# Side-chain swaps in a minibinder against a Corynebacterium YdhG-like domain-containing protein

Target, the YdhG-like domain-containing protein: MAVQHMTDETIAEFFADHLSRVDDDMQRAVALEVLEWVHEKYPELGVRIAWSQPMFTLDGTFIIGFSYAKKHMAIAPERAGIEKFADEFDARGLSYGKMMVRFPWPKDGKAESMPLDLLAKMIEFNMEDKRGMTTFWR

Starting binder: GAKELFEALEEFYEEIKPNYTDKQLIKIVGAALKEMLDDGKATKKEVYDFVEKSEKIKKYKDELKKRLKQ

Structure prediction before any mutation:
């Protein structure tokens, strides 16, 4: 898939085709609501699909990415983001690898039950740590 | 550096592969590798070495090498 940049669309319009790949209706709704929440909270971030993954950018640099699996939403904050917040991931019992942390889908089906406070911390860390960068990746 | 991006790509590939066909996965991985080249984060040698040695994407090795020559 080529890189797709959001321009005049709503988050729902831009991601409709991509999110259709999430079979579960609750998971699809939560995924959309989280993307909408990021866009509303951080309007300065650009929005694109690259690597078939929703991505948010600051002045053309990667800030955070999302992917979806049956048991979780995976959050990609780059390795530095994983290392920065690994202790908090451990404290919350979240599974993570070197480049992704996994947020289980909420049992109550509500996006506000996702660890959005932690997501905000990861986004804000990268927005500050990568400020002034001119390359997409760290 | 390039090693961190290759690790990210492998983890990403593992997360998404149940949702896509082989053809789609080849395109996604190929596009990611080309982006690394175009962004200057990896050399062509580094990308070829990764494609050659990666256990995660080894079934697409020949097709990815072919795309990288283009």
């Amino acid at each position: 898939m080529a890189v797709q940049h959001m321009t005049d669309e709503t988050i729902a319009e831009f991601f409709a085709d991509h999110l259709s790949r999430v079979d579960d209706d609750m998971q699809r709704a939560v995924a959309l609501e989280v993307l909408e929440w990021v866009h509303e909270k951080y309007p300065e971030l650009g929005v694109r699909i690259a690597w078939s993954q929703p991505m948010f950018t600051l002045d053309g640099t990667f800030i955070i990415g999302f992917s979806y699996a049956k048991k979780h939403m995976a959050i990609a904050p780059e390795r530095a983001g994983i290392e920065k917040f690994a202790d908090e991931f451990d404290a919350r019992g979240l599974s993570y690898g070197k480049m992704m942390v996994r947020f289980p889908w909420p049992k109550d089906g509500k996006a506000e039950s996702m660890p959005l406070d932690l997501l905000a911390k990861m986004i804000e860390f990268n927005m500050e740590d990568k400020r002034g960068m001119t390359t997409f990746w760290r | 550096g390039a090693k961190e991006l290759f690790e990210a790509l492998e983890e990403f590939y593992e997360e998404i592969k149940p949702n896509y066909t082989d053809k789609q996965l080849i395109k996604i991985v190929g596009a990611a590798l080309k982006e690394m080249l175009d962004d200057g984060k990896a050399t062509k040698k580094e990308v070829y070495d990764f494609v050659e040695k990666s256990e995660k994407i080894k079934k697409y090795k020949d097709e990815l090498k072919k795309r990288l020559k283009q």

All structures and outcomes were computed, with each verdict coming from the score of a predicted interface rather than from an experiment.

## 1. Ile28Gln

The binder's Ile28, on helix 2, rested against target Trp51 and Ser52. Swapping it for glutamine decreased predicted affinity, and the mutant could not be placed reliably on the target. A polar amide was probably a poor substitute for a hydrocarbon beside the tryptophan ring. The starting design remained the current lead.

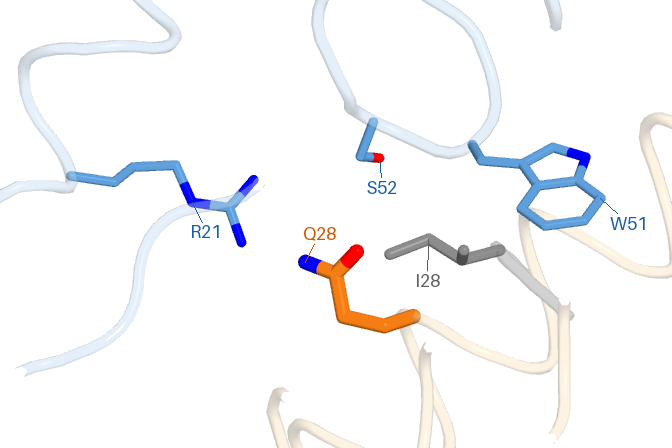
Ile28Gln near target Arg21, Trp51 and Ser52, with the old side chain in gray, the new one in orange and target residues in blue. Here and below, any dashes link polar atoms that lie close in one sampled model; the text counts only contacts that most of the models share.

## 2. Glu4Arg and Glu7Pro

Two glutamates on helix 1 changed together: Glu4 lay against target Arg79, while Glu7 formed salt bridges with target Arg79 and Lys98. The pair was computed to be unfavorable and was dropped.

No dependable binding mode emerged. Arginine may have been repelled by this basic patch, and proline both removed a negative charge and risked distorting the helix, but their effects could not be separated.

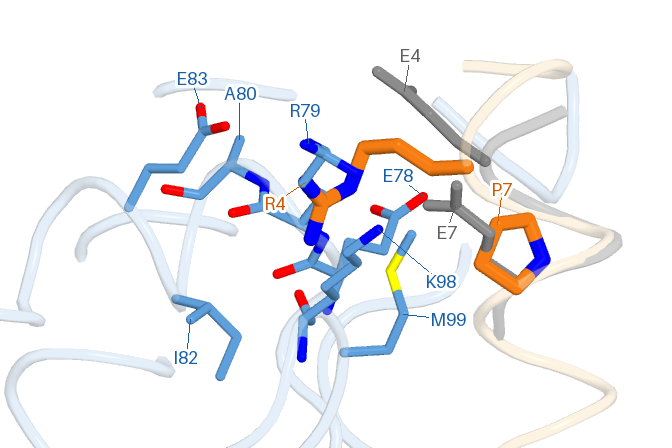
Glu4Arg and Glu7Pro laid onto the earlier design's pose, near target Arg79, Lys98 and Met99.

## 3. Glu35Phe

Phenylalanine replaced Glu35, a helix 2 residue that hydrogen-bonded to target Trp51. Predicted affinity increased, and this mutant became the current lead.

The new ring packed against target Trp51, Phe136 and Trp137, an aromatic cluster that likely suited it better than a carboxylate. Other contacts shifted too. Binder Met36 moved from target Trp51 to Trp137, binder Phe12 and Ile28 reached target Ser67 and Met1 respectively, and binder Tyr20 lost its hydrogen bond to target Arg21.

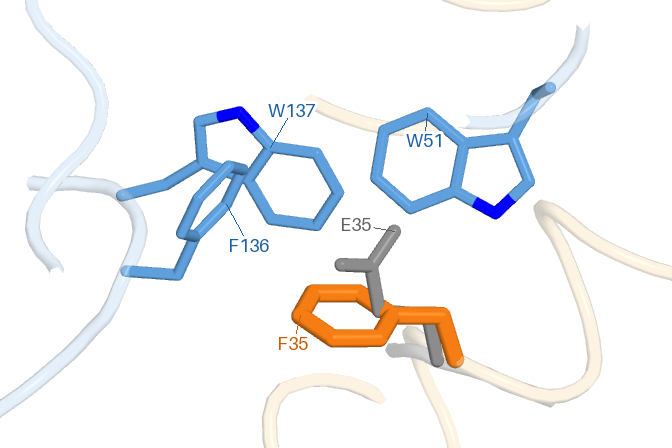
Glu35Phe with target Trp51, Phe136 and Trp137.

## 4. Gln24Glu

Gln24, on helix 2, only grazed target Met1 and Arg21. The glutamate mutant was superior by the score and took over as the current lead.

Glu24 formed a salt bridge with target Arg21, and the backbone of binder Asn19 gained a hydrogen bond to the same arginine. Since glutamine and glutamate are nearly identical in shape, the added charge was the likely cause.

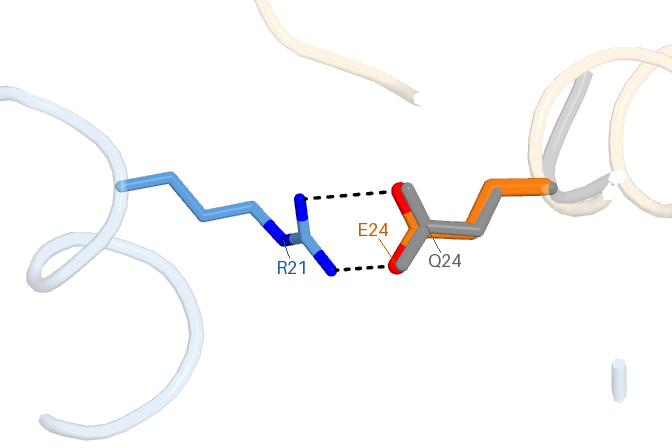
Gln24Glu beside target Arg21.

## 5. Asp39Glu

This swap lengthened Asp39, a helix 2 residue in marginal contact with target Phe136, by one methylene. Predicted affinity was essentially unchanged, so the current lead kept its aspartate. Glutamate made the same faint contact, suggesting that the extra reach offered little here.

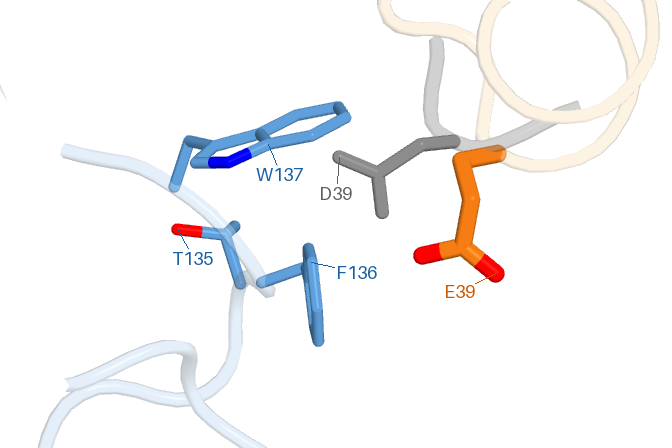
Asp39Glu alongside target Thr135, Phe136 and Trp137.

## 6. Glu11Phe and Tyr20Leu

On helix 1, Glu11 lay along target Gly97, Lys98 and Met99 and hydrogen-bonded to the backbone of Lys98, Met99 and Met100. Tyr20, in the binder's loop, touched target Arg21 and hydrogen-bonded to target Ser52. Replacing both was computed to be strongly unfavorable, and neither swap was kept.

The predicted complex was too uncertain to read contacts from. Neither new side chain could form the old hydrogen bonds, a plausible cause, although this mutant alone could not apportion the blame.

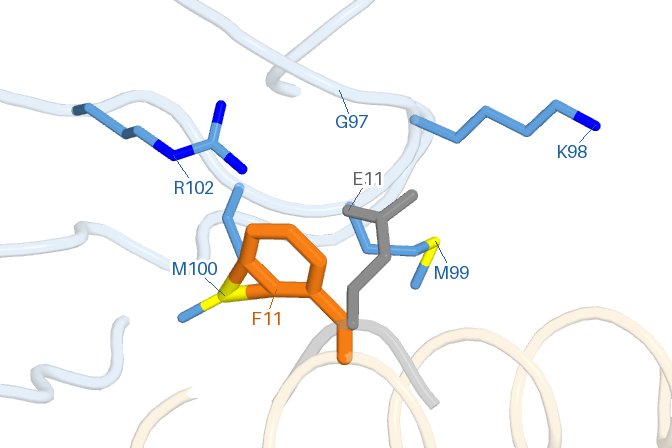
Glu11Phe with target Gly97, Lys98, Met99, Met100 and Arg102.

## 7. Asn19Ile

Asn19, at the end of helix 1, hydrogen-bonded through its side chain to the backbone of target Tyr68, and through its own backbone to target Arg21. With isoleucine there, the mutant was inferior to the current lead by the score.

The bond to Arg21 survived and the one to Tyr68 disappeared. A bulky, nonpolar group may have been a poor neighbor for that polar stretch of target backbone.

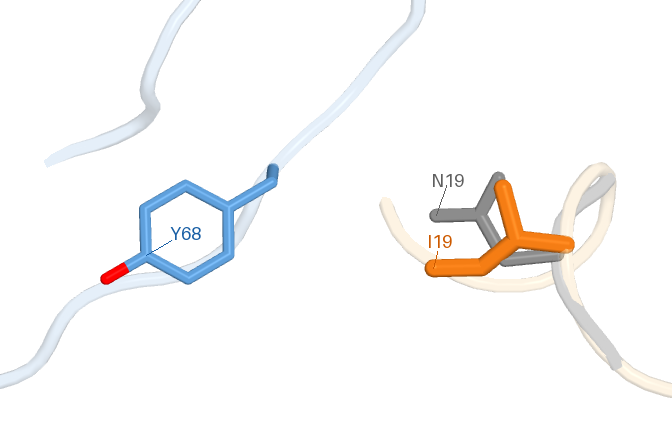
Asn19Ile next to target Tyr68.

## 8. Ile28Thr

In the current lead, Ile28 contacted target Met1, Trp51 and Ser52. Predicted affinity decreased when threonine took its place.

Thr28 still touched Trp51 and made a hydrogen bond to Ser52, but it lost Met1, and binder Tyr20 lost its own bond to Ser52. The swap apparently traded one hydrogen bond for another while giving up packing. Together with the glutamine result, this pointed to a preference for a hydrophobic side chain.

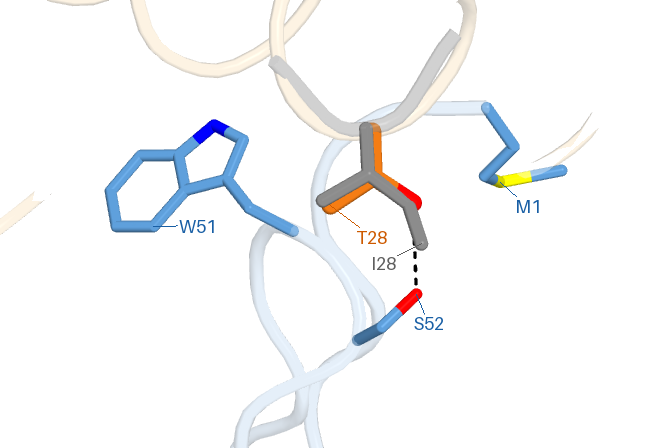
Ile28Thr among target Met1, Trp51 and Ser52.

## 9. Leu5Val

Leu5, early in helix 1, leaned on target Trp137. Shortening it to valine was computed to be unfavorable, so leucine stayed.

Val5 had no consistent contact with the target, and binder Phe12 no longer touched target Ser67. Valine was probably too short to reach the tryptophan, and its branching near the backbone is also less suited to a helix.

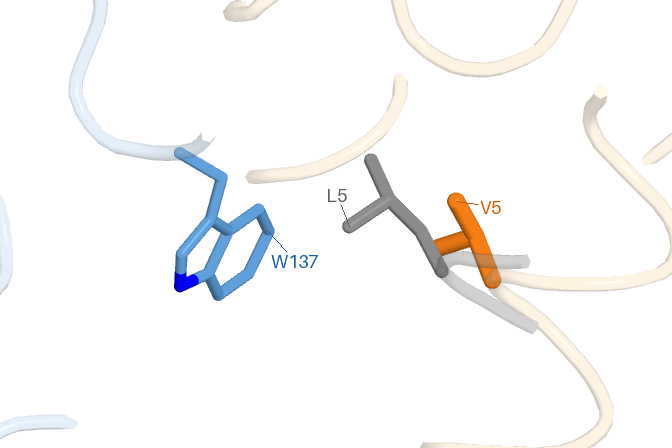
Leu5Val and target Trp137.

## 10. Ala8Leu

The small Ala8 on helix 1, which touched target Met99, was enlarged to leucine. By the score, the result was inferior to the current lead.

Leu8 reached target Trp51 and Trp137 as well as Met99, and binder Leu9 and Met36 also picked up Trp51. However, binder Phe35 and Met36 both lost Trp137, and binder Tyr20 switched its hydrogen bond from target Ser52 to Gln53. The added bulk seemed to displace useful packing in the course of making its own.

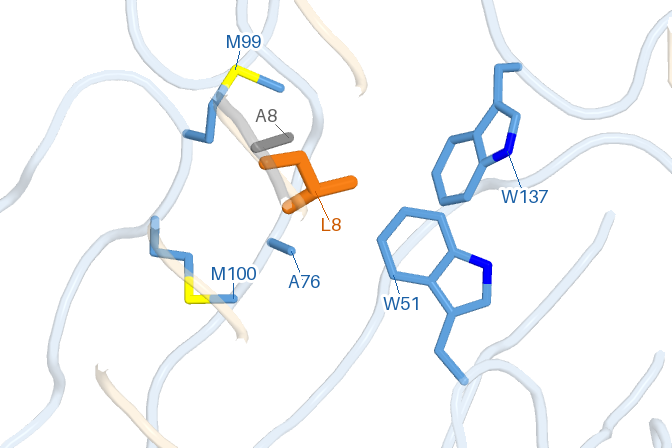
Ala8Leu with target Trp51, Met99, Met100 and Trp137.

## 11. Glu24Arg

This swap reversed the charge of Glu24, the binder's salt-bridge partner for target Arg21. Predicted affinity decreased, and glutamate was retained.

Arg24 touched target Met1 but brought a positive charge close to Arg21. Losses elsewhere included the hydrogen bonds from the backbone of binder Asn19 to target Arg21 and from binder Lys41 to the backbone of target Trp137. Repulsion was the likely reason, consistent with the order at this position: acid first, then neutral amide or base.

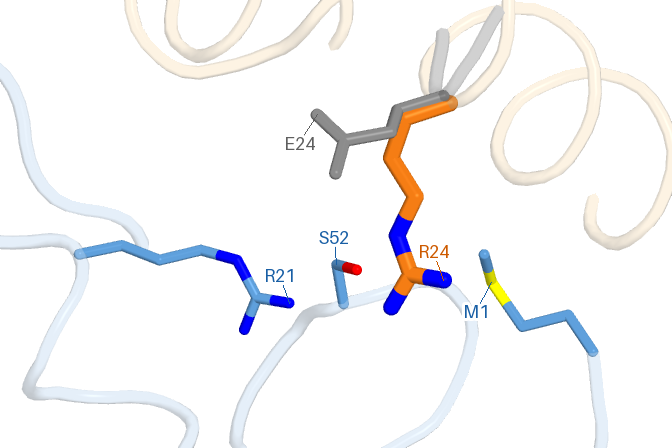
Glu24Arg near target Met1, Arg21 and Ser52.

## 12. Phe12Met

Phe12, in the middle of helix 1, sat against target Trp51, Gln53, Ser67 and Met100. The methionine mutant came out about level by the score and was not adopted.

Met12 kept only the contacts with Gln53 and Met100. A flexible hydrophobic chain apparently served about as well as the ring, hinting that the other contacts added little.

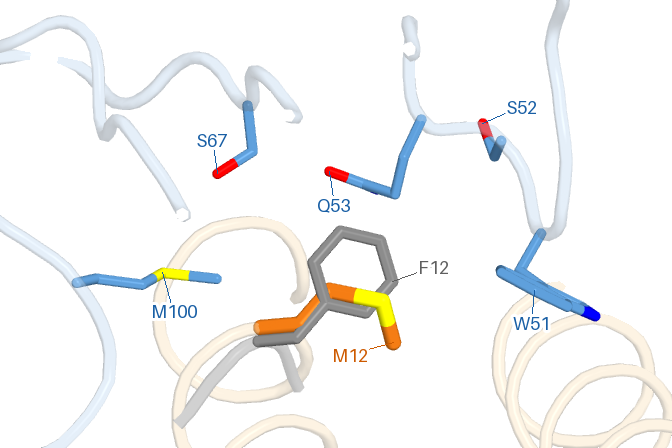
Phe12Met amid target Trp51, Gln53, Ser67 and Met100.

## 13. Ala32Ile

On helix 2, Ala32 touched target Trp51. The swap to isoleucine was computed to be favorable and entered the current lead.

Ile32 had the same partner, while binder Phe12 lost its contact with target Ser67, so no new pairing explained the gain. The larger side chain may simply have covered more of the tryptophan ring.

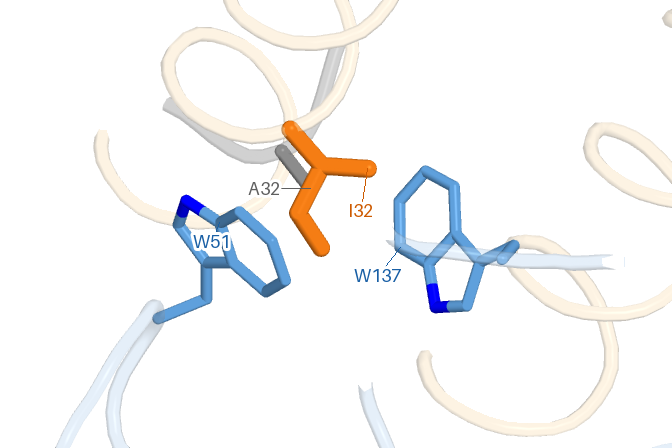
Ala32Ile beside target Trp51 and Trp137.

## 14. Glu15Ile

Glu15, on helix 1, packed against target His72, Ala74 and Met100, with a hydrogen bond to His72 and a salt bridge to target Arg102. Isoleucine decreased predicted affinity and was discarded.

Ile15 kept all those packing partners but made neither polar interaction. That suggested the carboxylate itself mattered, beyond the space the side chain filled.

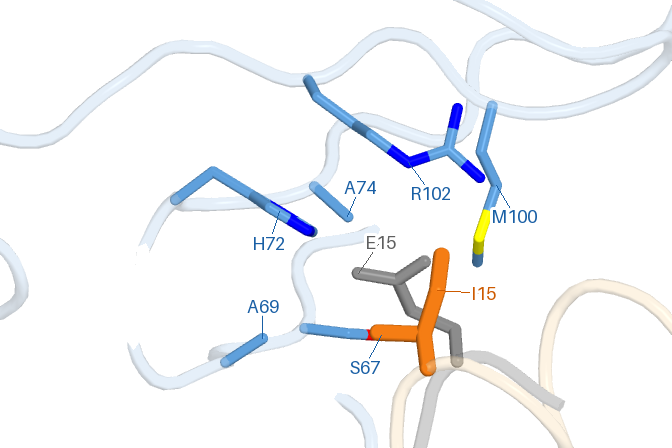
Glu15Ile with target His72, Ala74, Met100 and Arg102.

## 15. Glu11Asp

Here Glu11, which ran along target Gly97 to Met99 and hydrogen-bonded to the backbone of Lys98 and Met99, was shortened to aspartate. The mutant was far inferior to the current lead by the score.

Asp11 merely brushed Lys98 and Met99, and the hydrogen bonds were gone. The charge was unchanged, so reach was the likely problem: backbone hydrogen bonds demand a precise distance and angle.

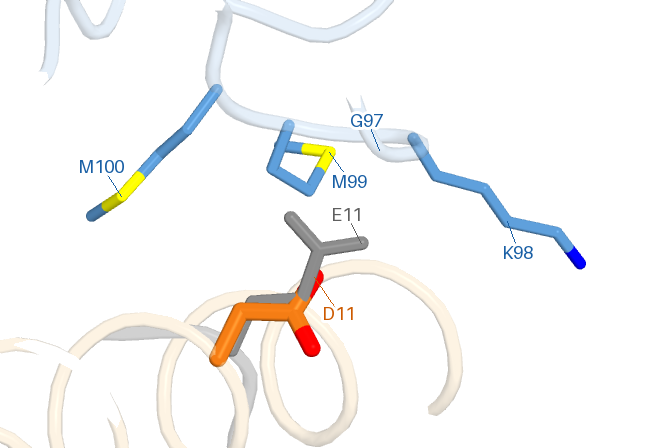
Glu11Asp along target Gly97, Lys98, Met99 and Met100.

## 16. Asn19Leu

Leucine replaced binder Asn19, which still hydrogen-bonded to the backbone of target Tyr68 and, through its main chain, to target Arg21. Predicted affinity decreased sharply, leaving the current lead in place.

As with isoleucine, only the bond to Arg21 remained. Nonpolar bulk again seemed unwelcome, though the contacts did not explain why this penalty was larger.

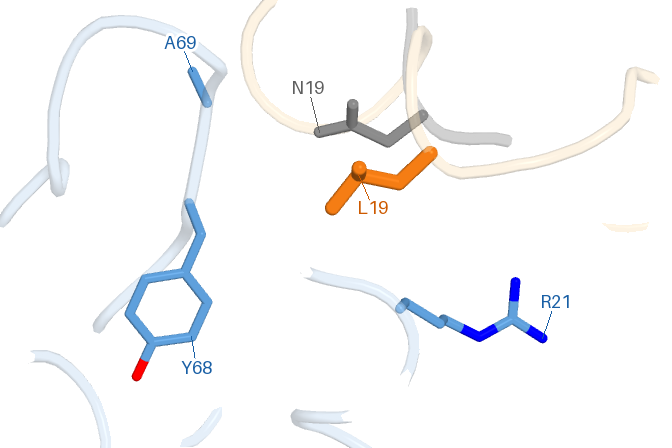
Asn19Leu near target Arg21, Tyr68 and Ala69.

## 17. Asn19Gly and Asp39Glu

Binder Asn19, with its bonds to target Tyr68 and Arg21, became glycine, while binder Asp39, just within reach of target Phe136, became glutamate. Together they increased predicted affinity, and both were carried into the current lead.

Gly19 kept the backbone bond to Arg21, and Glu39 still only skimmed Phe136. Asp39Glu alone had been neutral in an earlier lead, which hinted at glycine as the cause, but glycine was never tested alone. The bond to Tyr68 was evidently dispensable here, so isoleucine and leucine had more likely suffered from their size or hydrophobicity. Glycine may have eased the turn out of helix 1, although the contacts offered no explanation.

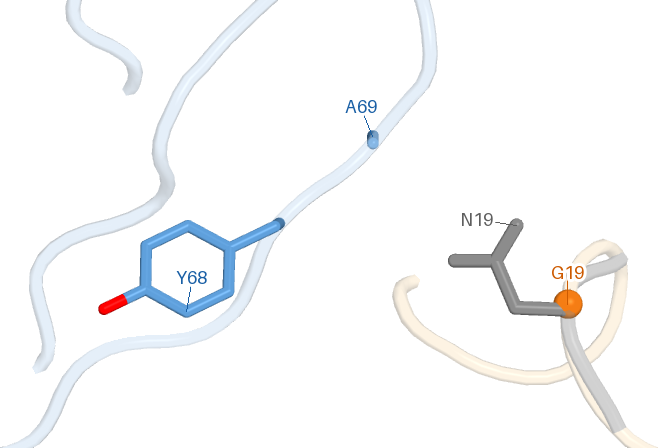
Asn19Gly next to target Tyr68 and Ala69.

## 18. Glu11Ile

In the current lead, Glu11 lay against target Gly97 to Met99 and hydrogen-bonded to the backbone of Lys98, Met99 and Met100. Swapping it for isoleucine was computed to be highly unfavorable, and glutamate stayed.

Ile11 touched Lys98 and Met99 without hydrogen bonds. Binder Glu15 bonded to their backbone instead, giving up its hydrogen bond to target His72 and its contact with target Ala74. This rearrangement suggested that the target loop strongly preferred a carboxylate, even one drawn from a neighboring site.

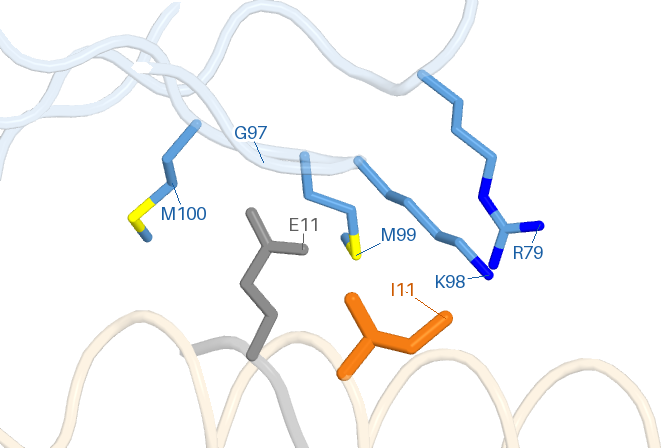
Glu11Ile with target Arg79 and Gly97 through Met100.

## 19. Tyr20Leu

The binder's loop residue Tyr20 rested on target Arg21 and Ser52 and hydrogen-bonded to the serine. The leucine mutant proved inferior by the score and was not kept.

Leu20 hardly reached Arg21 and lost Ser52, and the backbone bond from binder Gly19 to Arg21 also vanished. Tyrosine's ring probably helped position the arginine while its hydroxyl engaged the serine.

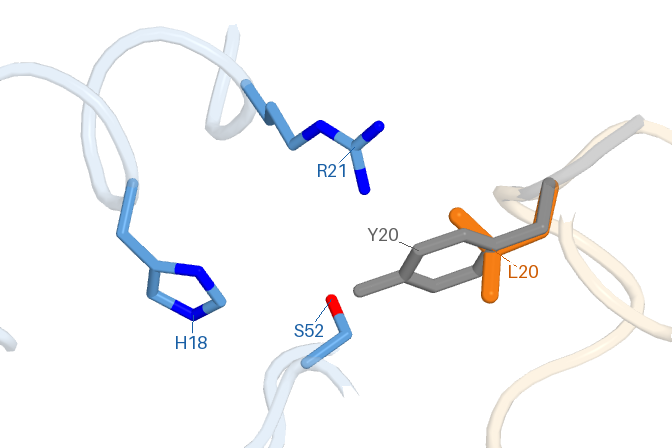
Tyr20Leu near target His18, Arg21 and Ser52.

## The best design and what the predictions favored

The best design came from mutant 17 and carried Asn19Gly, Gln24Glu, Ala32Ile, Glu35Phe and Asp39Glu. It was far superior to the start by the score, with a confidently predicted interface.

Final binder: GAKELFEALEEFYEEIKPGYTDKELIKIVGAILKFMLDEGKATKKEVYDFVEKSEKIKKYKDELKKRLKQ

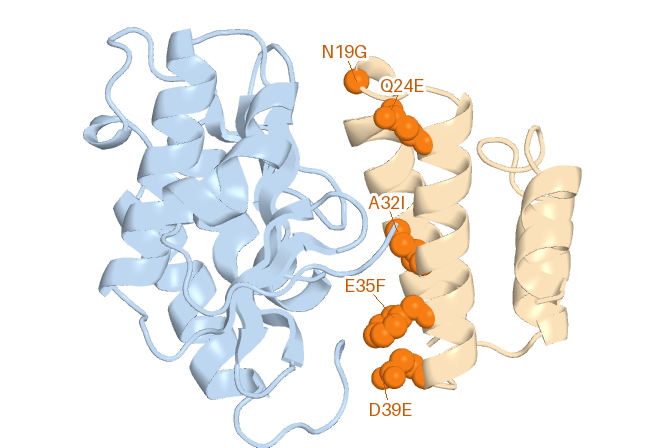
The final complex, with the target in pale blue, the binder in pale orange and side chains that differ from the start as orange spheres.

On binder helix 1, the predictions favored precisely placed carboxylates. Glu11 bonded to the target backbone from Lys98 to Met100, and every mutant lacking it fared far worse, even with aspartate in its place. Glu15 paired with target His72 and Arg102. Near target Arg79 and Lys98, binder Glu4 and Glu7 were preferred to the arginine and proline pair.

Around target Trp51, Phe136 and Trp137, they favored hydrophobic binder residues: Leu5, Ile28, Ile32 and Phe35. Binder position 12 accepted phenylalanine or methionine, while position 8 did better as alanine than as leucine.

At target Arg21, they favored an acid at binder position 24 and tyrosine at 20. Position 19 accommodated asparagine or, alongside Glu39, glycine.

The changes to avoid, by these predictions, were shortening or neutralizing binder Glu11, removing the charge at 15, shortening Leu5, making 28 polar, putting a positive charge at 24, and adding hydrophobic bulk at 8 or 19.